# Editing a minibinder against ribosomal protein bS6

A phenylalanine on a β-strand marks the binding site on the target, small ribosomal subunit protein bS6 from Treponema pallidum subsp. pallidum. Nearby, a target helix presents an aspartate between two arginines.

Target sequence: MRTYELMAVFSAHEDLFLQGSTAVRALLQENDAVIAREDHIGERELAYPLKKQKRGRYLLFIVQCEPGKVRELDHKLRLRHDLLTHLFVRVDS

Starting binder, 88 residues: MPIYTREDAEALAREWGLDPSKMVFRVFPEYGWLAIAAEVGENDDGRTVYEYLLFDPEGELLVLQNEPTAESEIDDVFAEFVELAASR

Predicted complex (target, then binder):
């Protein structure tokens, strides 16, 4: 069991953000990842366009899960159309 | 501590579903870390998307992100991820 930061960047369109954030929470829970905290960062200009969008809505999840689950989560997250990108960083040293 | 080899990087890439023939890797001996970038597709603008992975000495993930980057930028991205992981 490790602690990860998951920075998830969603479409800034409200419907897609709600759809994507709800789906990411469900994916985390379905894969035995415990959401310890959610930080709502807000809408930001992207350094470069992602999926033809110049802005994204950032959510930081602090999650606890087995390292082997991160691979499965990554593959599932990459399939999301409402998710522009995601970043995992291990934070327990 | 053991230093990662190309064979180790290829094995990890395959474990993560990545094609070793389309990867760049870098060993960071000071930490015992391994960084991998492998092509996973193109974005809507036709830019190559790489999956970036950083592993600790035990083969456990430190950082993961997909980015549309140029091949010439890969080493800069590796350096950013090493700094990010070292700050955690």

All structures and binding outcomes here come from computation, and none from measurement. In the starting complex, the binder's fourth strand pairs with the target strand through backbone hydrogen bonds, binder Leu62 to target Arg90 and binder Leu64 to target Phe88. Every edit is to the binder. Each mutant is made from the best design so far, the incumbent, and compared with it.

## The first helix and the binder's flank

Glutamate 15 to aspartate, in the first helix, scores level with the incumbent and is not kept. Both residues hydrogen-bond to target Arg71 through their backbone, which a shorter side chain leaves intact.

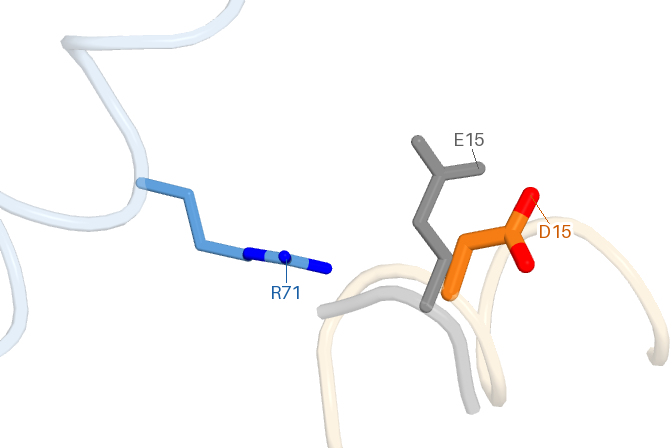
Glutamate 15 to aspartate, with the old side chain in gray, the new one in orange and target Arg71 in blue. Here and below, any dashes link polar atoms that lie close in one sampled model; the text goes by what most predictions agree on, which may be fewer bonds.

The next mutant combines asparagine 43 to aspartate with glutamate 67 to methionine, and it is superior by the score. Both edits carry forward. Position 43, on the second strand, has no lasting target contact in either form, and position 67, on the fourth, only grazes target Tyr48 before and after.

Elsewhere, binder Arg47 gains a hydrogen bond to the backbone of target Pro49, and the backbone of binder Pro68 gains one to target Tyr48. Binder Trp16 leaves target Val70, and binder Glu51 loses its salt bridge to target Arg78. A better fit against the target's Tyr48 loop may explain the gain, but neither edit can be credited alone.

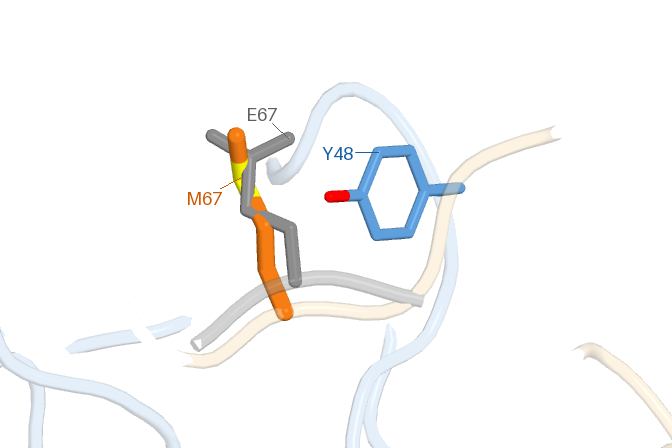
Glutamate 67 to methionine beside target Tyr48.

Glutamate 15 to glutamine has no appreciable predicted effect, so the incumbent stays. The backbone bond to target Arg71 persists, and the lost negative charge appears to matter little.

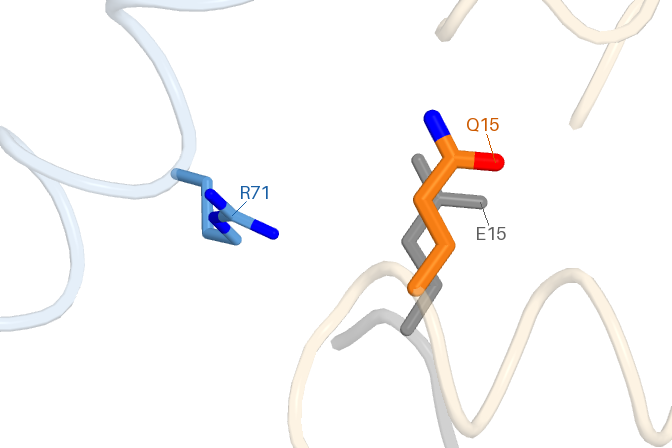
Glutamate 15 to glutamine beside target Arg71.

## The strand pairing and the target helix

Leucine 62 to glutamate is predicted to weaken binding and is dropped. The new residue keeps the backbone pairing with target Arg90 and adds a salt bridge to it, while binder Glu60 stops resting against target Arg2 and Pro67. Binder Asp56 and Glu60 already pair with that arginine in the starting design, so another acid may crowd the region with negative charge.

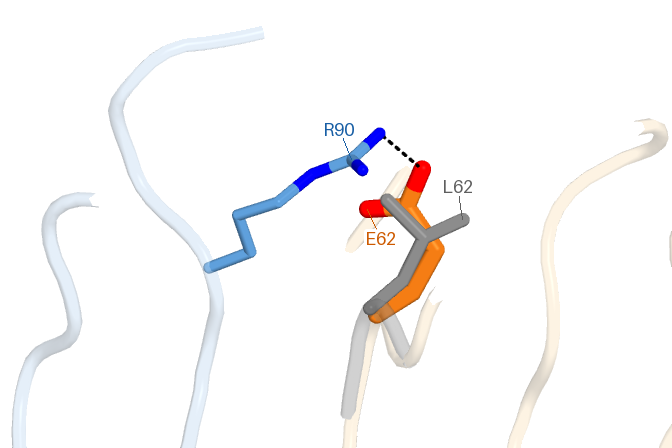
Leucine 62 to glutamate beside target Arg90.

With leucine 61 to serine and leucine 62 to tyrosine, the mutant scores far below the incumbent. Binder Leu61 normally lies against target Val70, just ahead of the paired strand. The mutant cannot be placed reliably on the target, so there are no new contacts to interpret. Lost hydrophobic surface at 61 or added bulk at 62 could each be responsible.

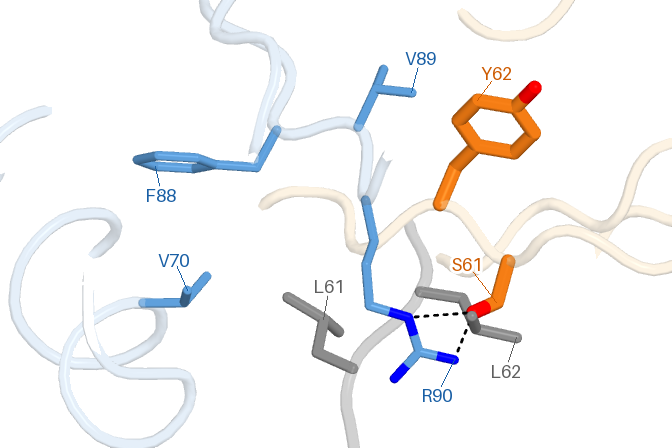
Leucine 61 to serine and leucine 62 to tyrosine, with target Val70, Phe88, Val89 and Arg90.

For valine 40 to isoleucine, on the second strand, the predicted effect is positive, and the mutant becomes the incumbent. Valine scarcely reaches target Arg78, whereas isoleucine, one carbon larger, settles against it, plausibly along the arginine's nonpolar stem. Binder Trp16 and Leu84 also gain packing with target Val70 and Leu87, respectively, although binder Pro68 loses its hydrogen bond to target Tyr48.

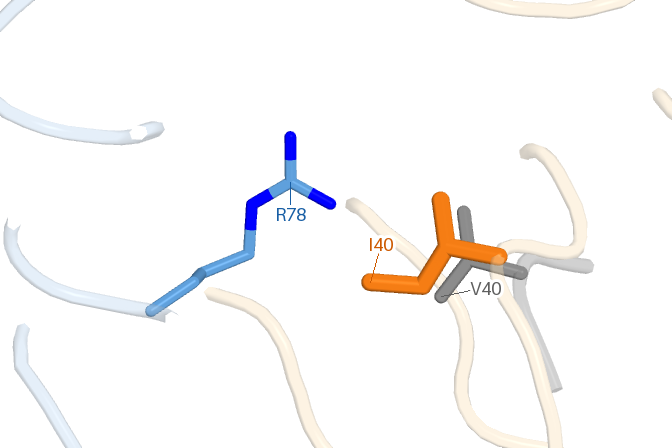
Valine 40 to isoleucine beside target Arg78.

Glutamate 60 to leucine together with leucine 62 to glycine is far inferior by the score. Binder Glu60, in a loop, forms salt bridges with target Arg2 and Arg90. Leucine gives these up for contact with target Val70 and a backbone bond to Arg90. Binder Gly62 only brushes the target strand, the binder shifts, and the strand pairing at both 62 and 64 is lost. Missing charge and glycine's flexibility may both contribute, and new contacts, including a salt bridge from binder Glu58 to target Arg2, do not compensate.

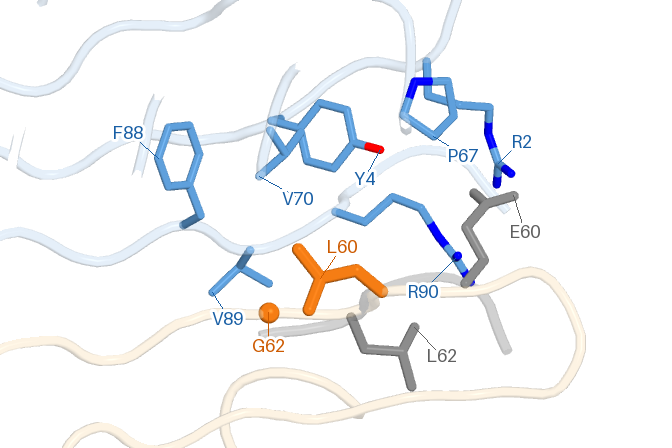
Glutamate 60 to leucine and leucine 62 to glycine, with target residues including Arg2, Val70, Phe88 and Arg90.

Leucine 64 to glutamate has a large negative predicted effect. The leucine sits against target Asp74 and Phe88. Glutamate preserves those contacts and the backbone pairing, and adds a hydrogen bond to target His86, but it brings a negative charge close to Asp74. Repulsion and the cost of taking a charge out of water are likely causes. Binder Gln65, Pro68 and Leu84 also lose contacts.

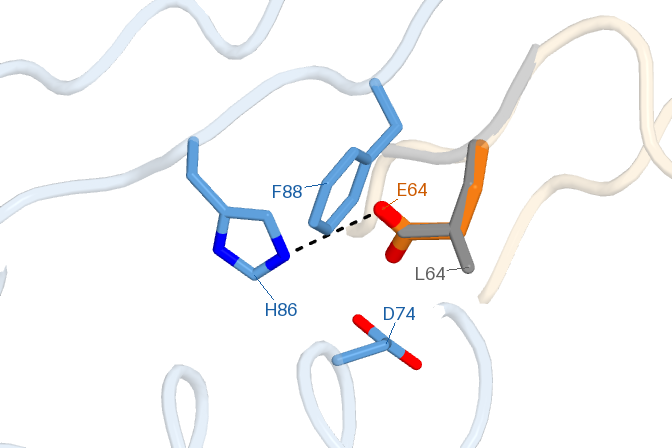
Leucine 64 to glutamate among target Asp74, His86 and Phe88.

A mutant carrying tryptophan 16 to aspartate and isoleucine 40 to glutamate scores below the incumbent. Binder Asp16 forms a salt bridge with target Arg71 but lacks the tryptophan's contact with target Val70. Binder Glu40 trades packing against target Arg78 for a salt bridge. The ion pairs seem a poor exchange for nonpolar contact, though the share of each edit is unknown.

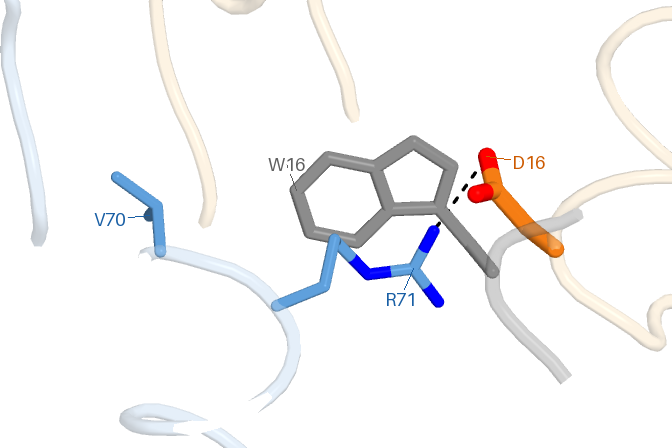
Tryptophan 16 to aspartate beside target Val70 and Arg71.

Valine 63 to serine, within the paired strand, is predicted to weaken binding greatly. Valine only skims target Leu87, Phe88 and Val89, and serine actually makes closer contact with Val89, so the direct contacts do not explain the loss. Serine favors strands less than valine does and may loosen this segment. In keeping with that, binder Glu60 loses its packing and binder Gln65 loses a hydrogen bond to target Thr85.

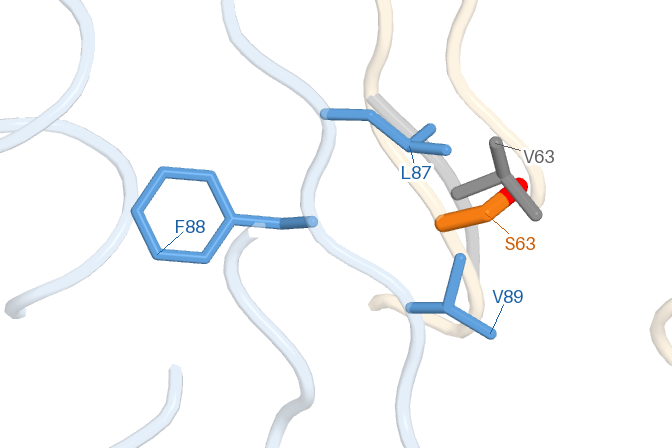
Valine 63 to serine opposite target Leu87, Phe88 and Val89.

Leucine 64 to lysine scores far below the incumbent. Lysine keeps the backbone pairing, forms a salt bridge with target Asp74 and hydrogen-bonds to target His86. However, it no longer packs against target Phe88, and its charge lies near target Arg78. Since both charges fare badly at 64, the position probably needs a nonpolar side chain.

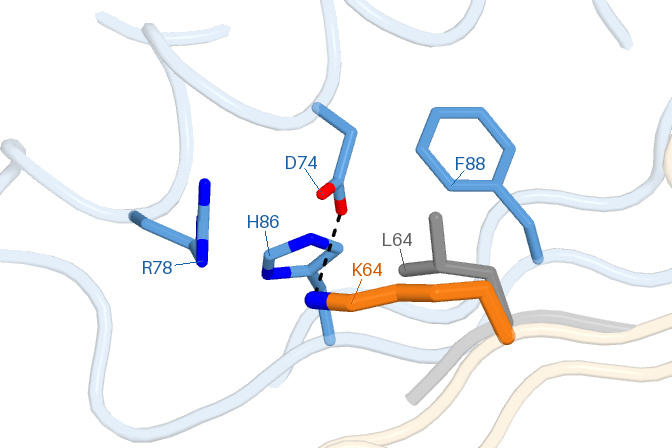
Leucine 64 to lysine among target Asp74, Arg78, His86 and Phe88.

## The charged side chains around the strand

Glutamate 15 to alanine leaves the score essentially unchanged and is not kept. Alanine makes the same backbone bond to target Arg71 as glutamate, aspartate and glutamine, which suggests that the side chain contributes little.

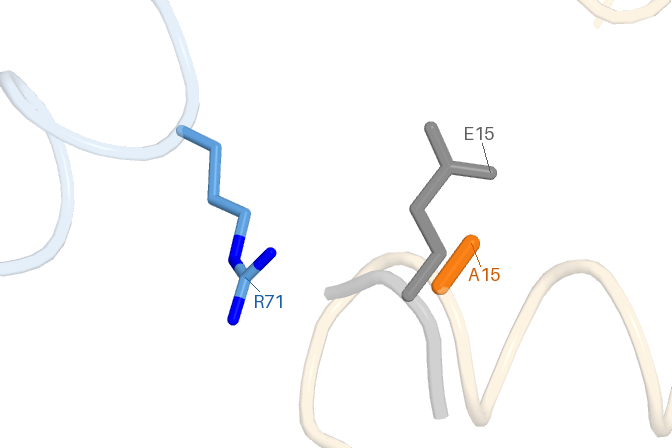
Glutamate 15 to alanine beside target Arg71.

Glutamate 51 to lysine, on the third strand, is predicted to strengthen binding and joins the incumbent. Glutamate holds a like charge near target Asp74, whereas lysine forms a salt bridge with it. Binder Asn66 also gains a hydrogen bond to that aspartate while losing its backbone bond to target Thr85. Relief of the acid–acid repulsion appears to outweigh the lysine's closeness to target Arg78.

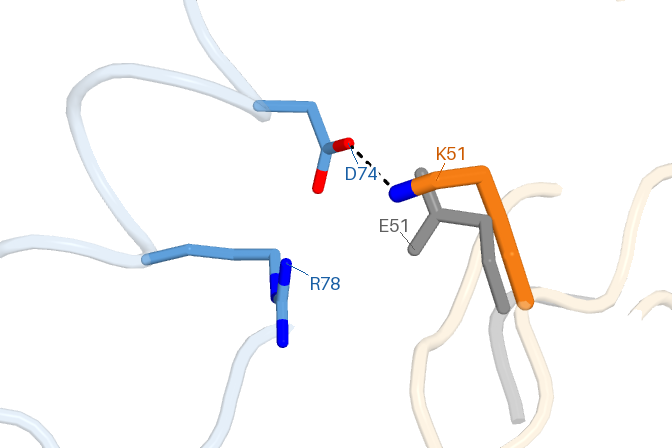
Glutamate 51 to lysine beside target Asp74 and Arg78.

Changing glutamate 60 to tryptophan gives a mutant that is inferior by the score. The ring retains contact with target Pro67 but loses the packing against target Arg2 and cannot form the salt bridges to target Arg2 and Arg90. This single edit points to a need for an acid between the two arginines.

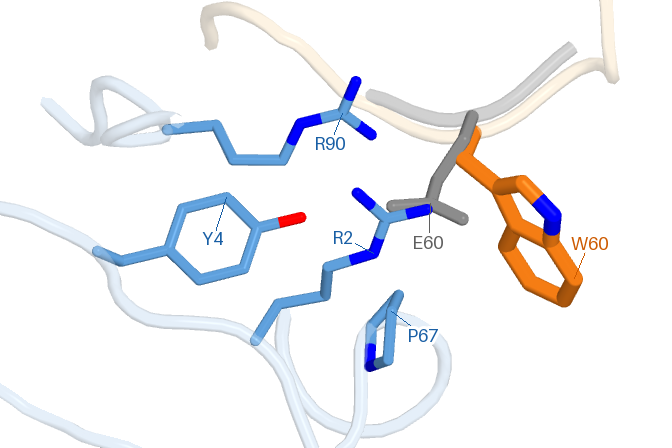
Glutamate 60 to tryptophan among target Arg2, Tyr4, Pro67 and Arg90.

Lysine 51 to glutamine scores about the same as the incumbent, so lysine stays. A neutral hydrogen bond to target Asp74 replaces the salt bridge, and the like charge near target Arg78 disappears. The earlier gain at 51 therefore probably owes more to removing glutamate than to adding a positive charge.

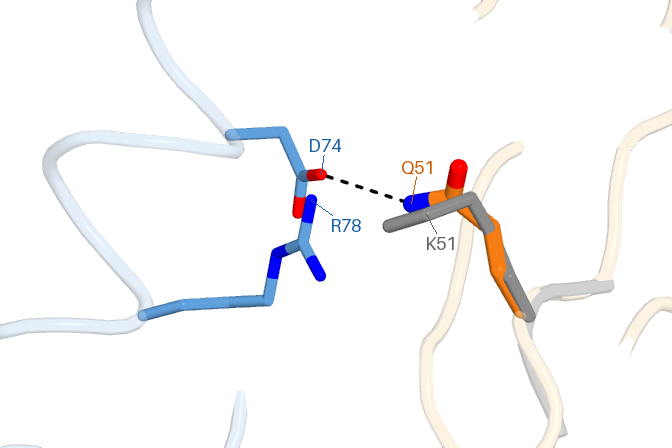
Lysine 51 to glutamine beside target Asp74 and Arg78.

## The surface at target Leu87 and Val89

For leucine 84 to isoleucine, in the second helix, the predicted effect is neutral, and leucine is retained. Leucine touches both target Leu87 and Val89, and isoleucine only Val89. Binder Ile40 also slips off target Arg78 at no evident cost, a reason not to attribute the earlier gain at 40 wholly to that contact.

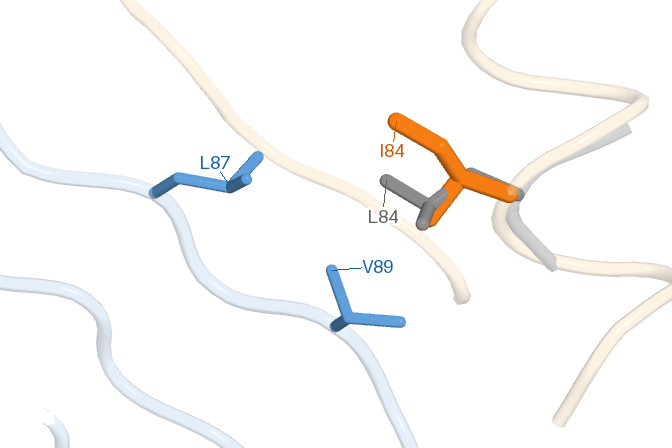
Leucine 84 to isoleucine beside target Leu87 and Val89.

Valine 63 to phenylalanine scores below the incumbent. The ring makes fuller contact with target Val89 than valine does, but binder Glu60 loses its packing with target Arg2 and Pro67, as does binder Asn66 with target Arg78. Those same losses are tolerated in the Gln51 mutant, so they are an incomplete explanation. The ring may simply be too bulky for this position.

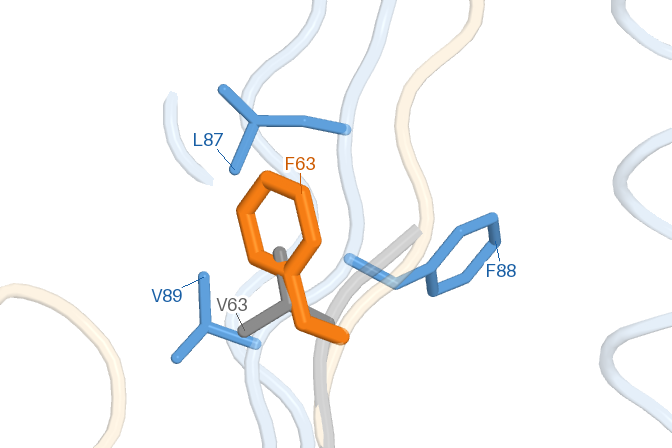
Valine 63 to phenylalanine opposite target Leu87, Phe88 and Val89.

## The whole interface

The best design of the series carries valine 40 to isoleucine, asparagine 43 to aspartate, glutamate 51 to lysine and glutamate 67 to methionine. It scores far above the start, and its interface is modelled with confidence, with binder Met67 now resting against target Tyr48.

Final sequence: MPIYTREDAEALAREWGLDPSKMVFRVFPEYGWLAIAAEIGEDDDGRTVYKYLLFDPEGELLVLQNMPTAESEIDDVFAEFVELAASR

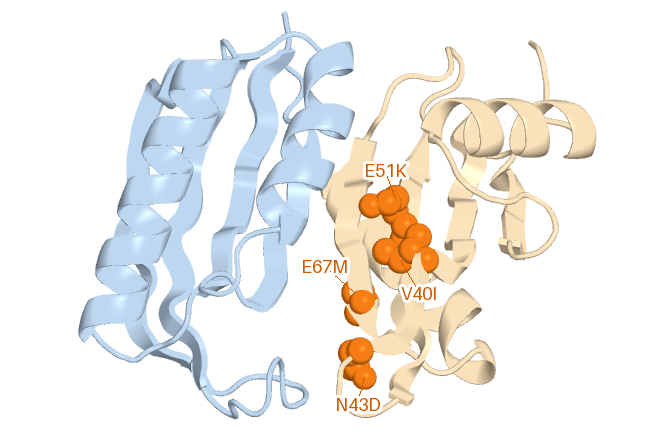
The final complex, with the target in pale blue, the binder in pale orange and the side chains that differ from the start as orange spheres.

The predictions favor a binder strand whose positions 62 and 64 pair with the backbone of target Arg90 and Phe88. Among the residues tried, that strand does best with leucine at 62, a compact valine at 63 and leucine at 64. Just before it, they favor glutamate at 60 between target Arg2 and Arg90. Facing the target helix, they prefer isoleucine at 40 and a hydrogen-bond donor at 51, either lysine or glutamine. Binder Trp16 and Leu61 seem worth keeping, although they are changed only alongside other edits. Position 15 accepts every residue tried, and 84 takes leucine or isoleucine.

The predictions disfavor an acid near target Asp74, either charge at binder position 64, serine or a bulky ring at 63, and loss of the acid at 60. They also disfavor giving up a hydrophobic side chain for a salt bridge: every mutant that makes this exchange scores below its incumbent.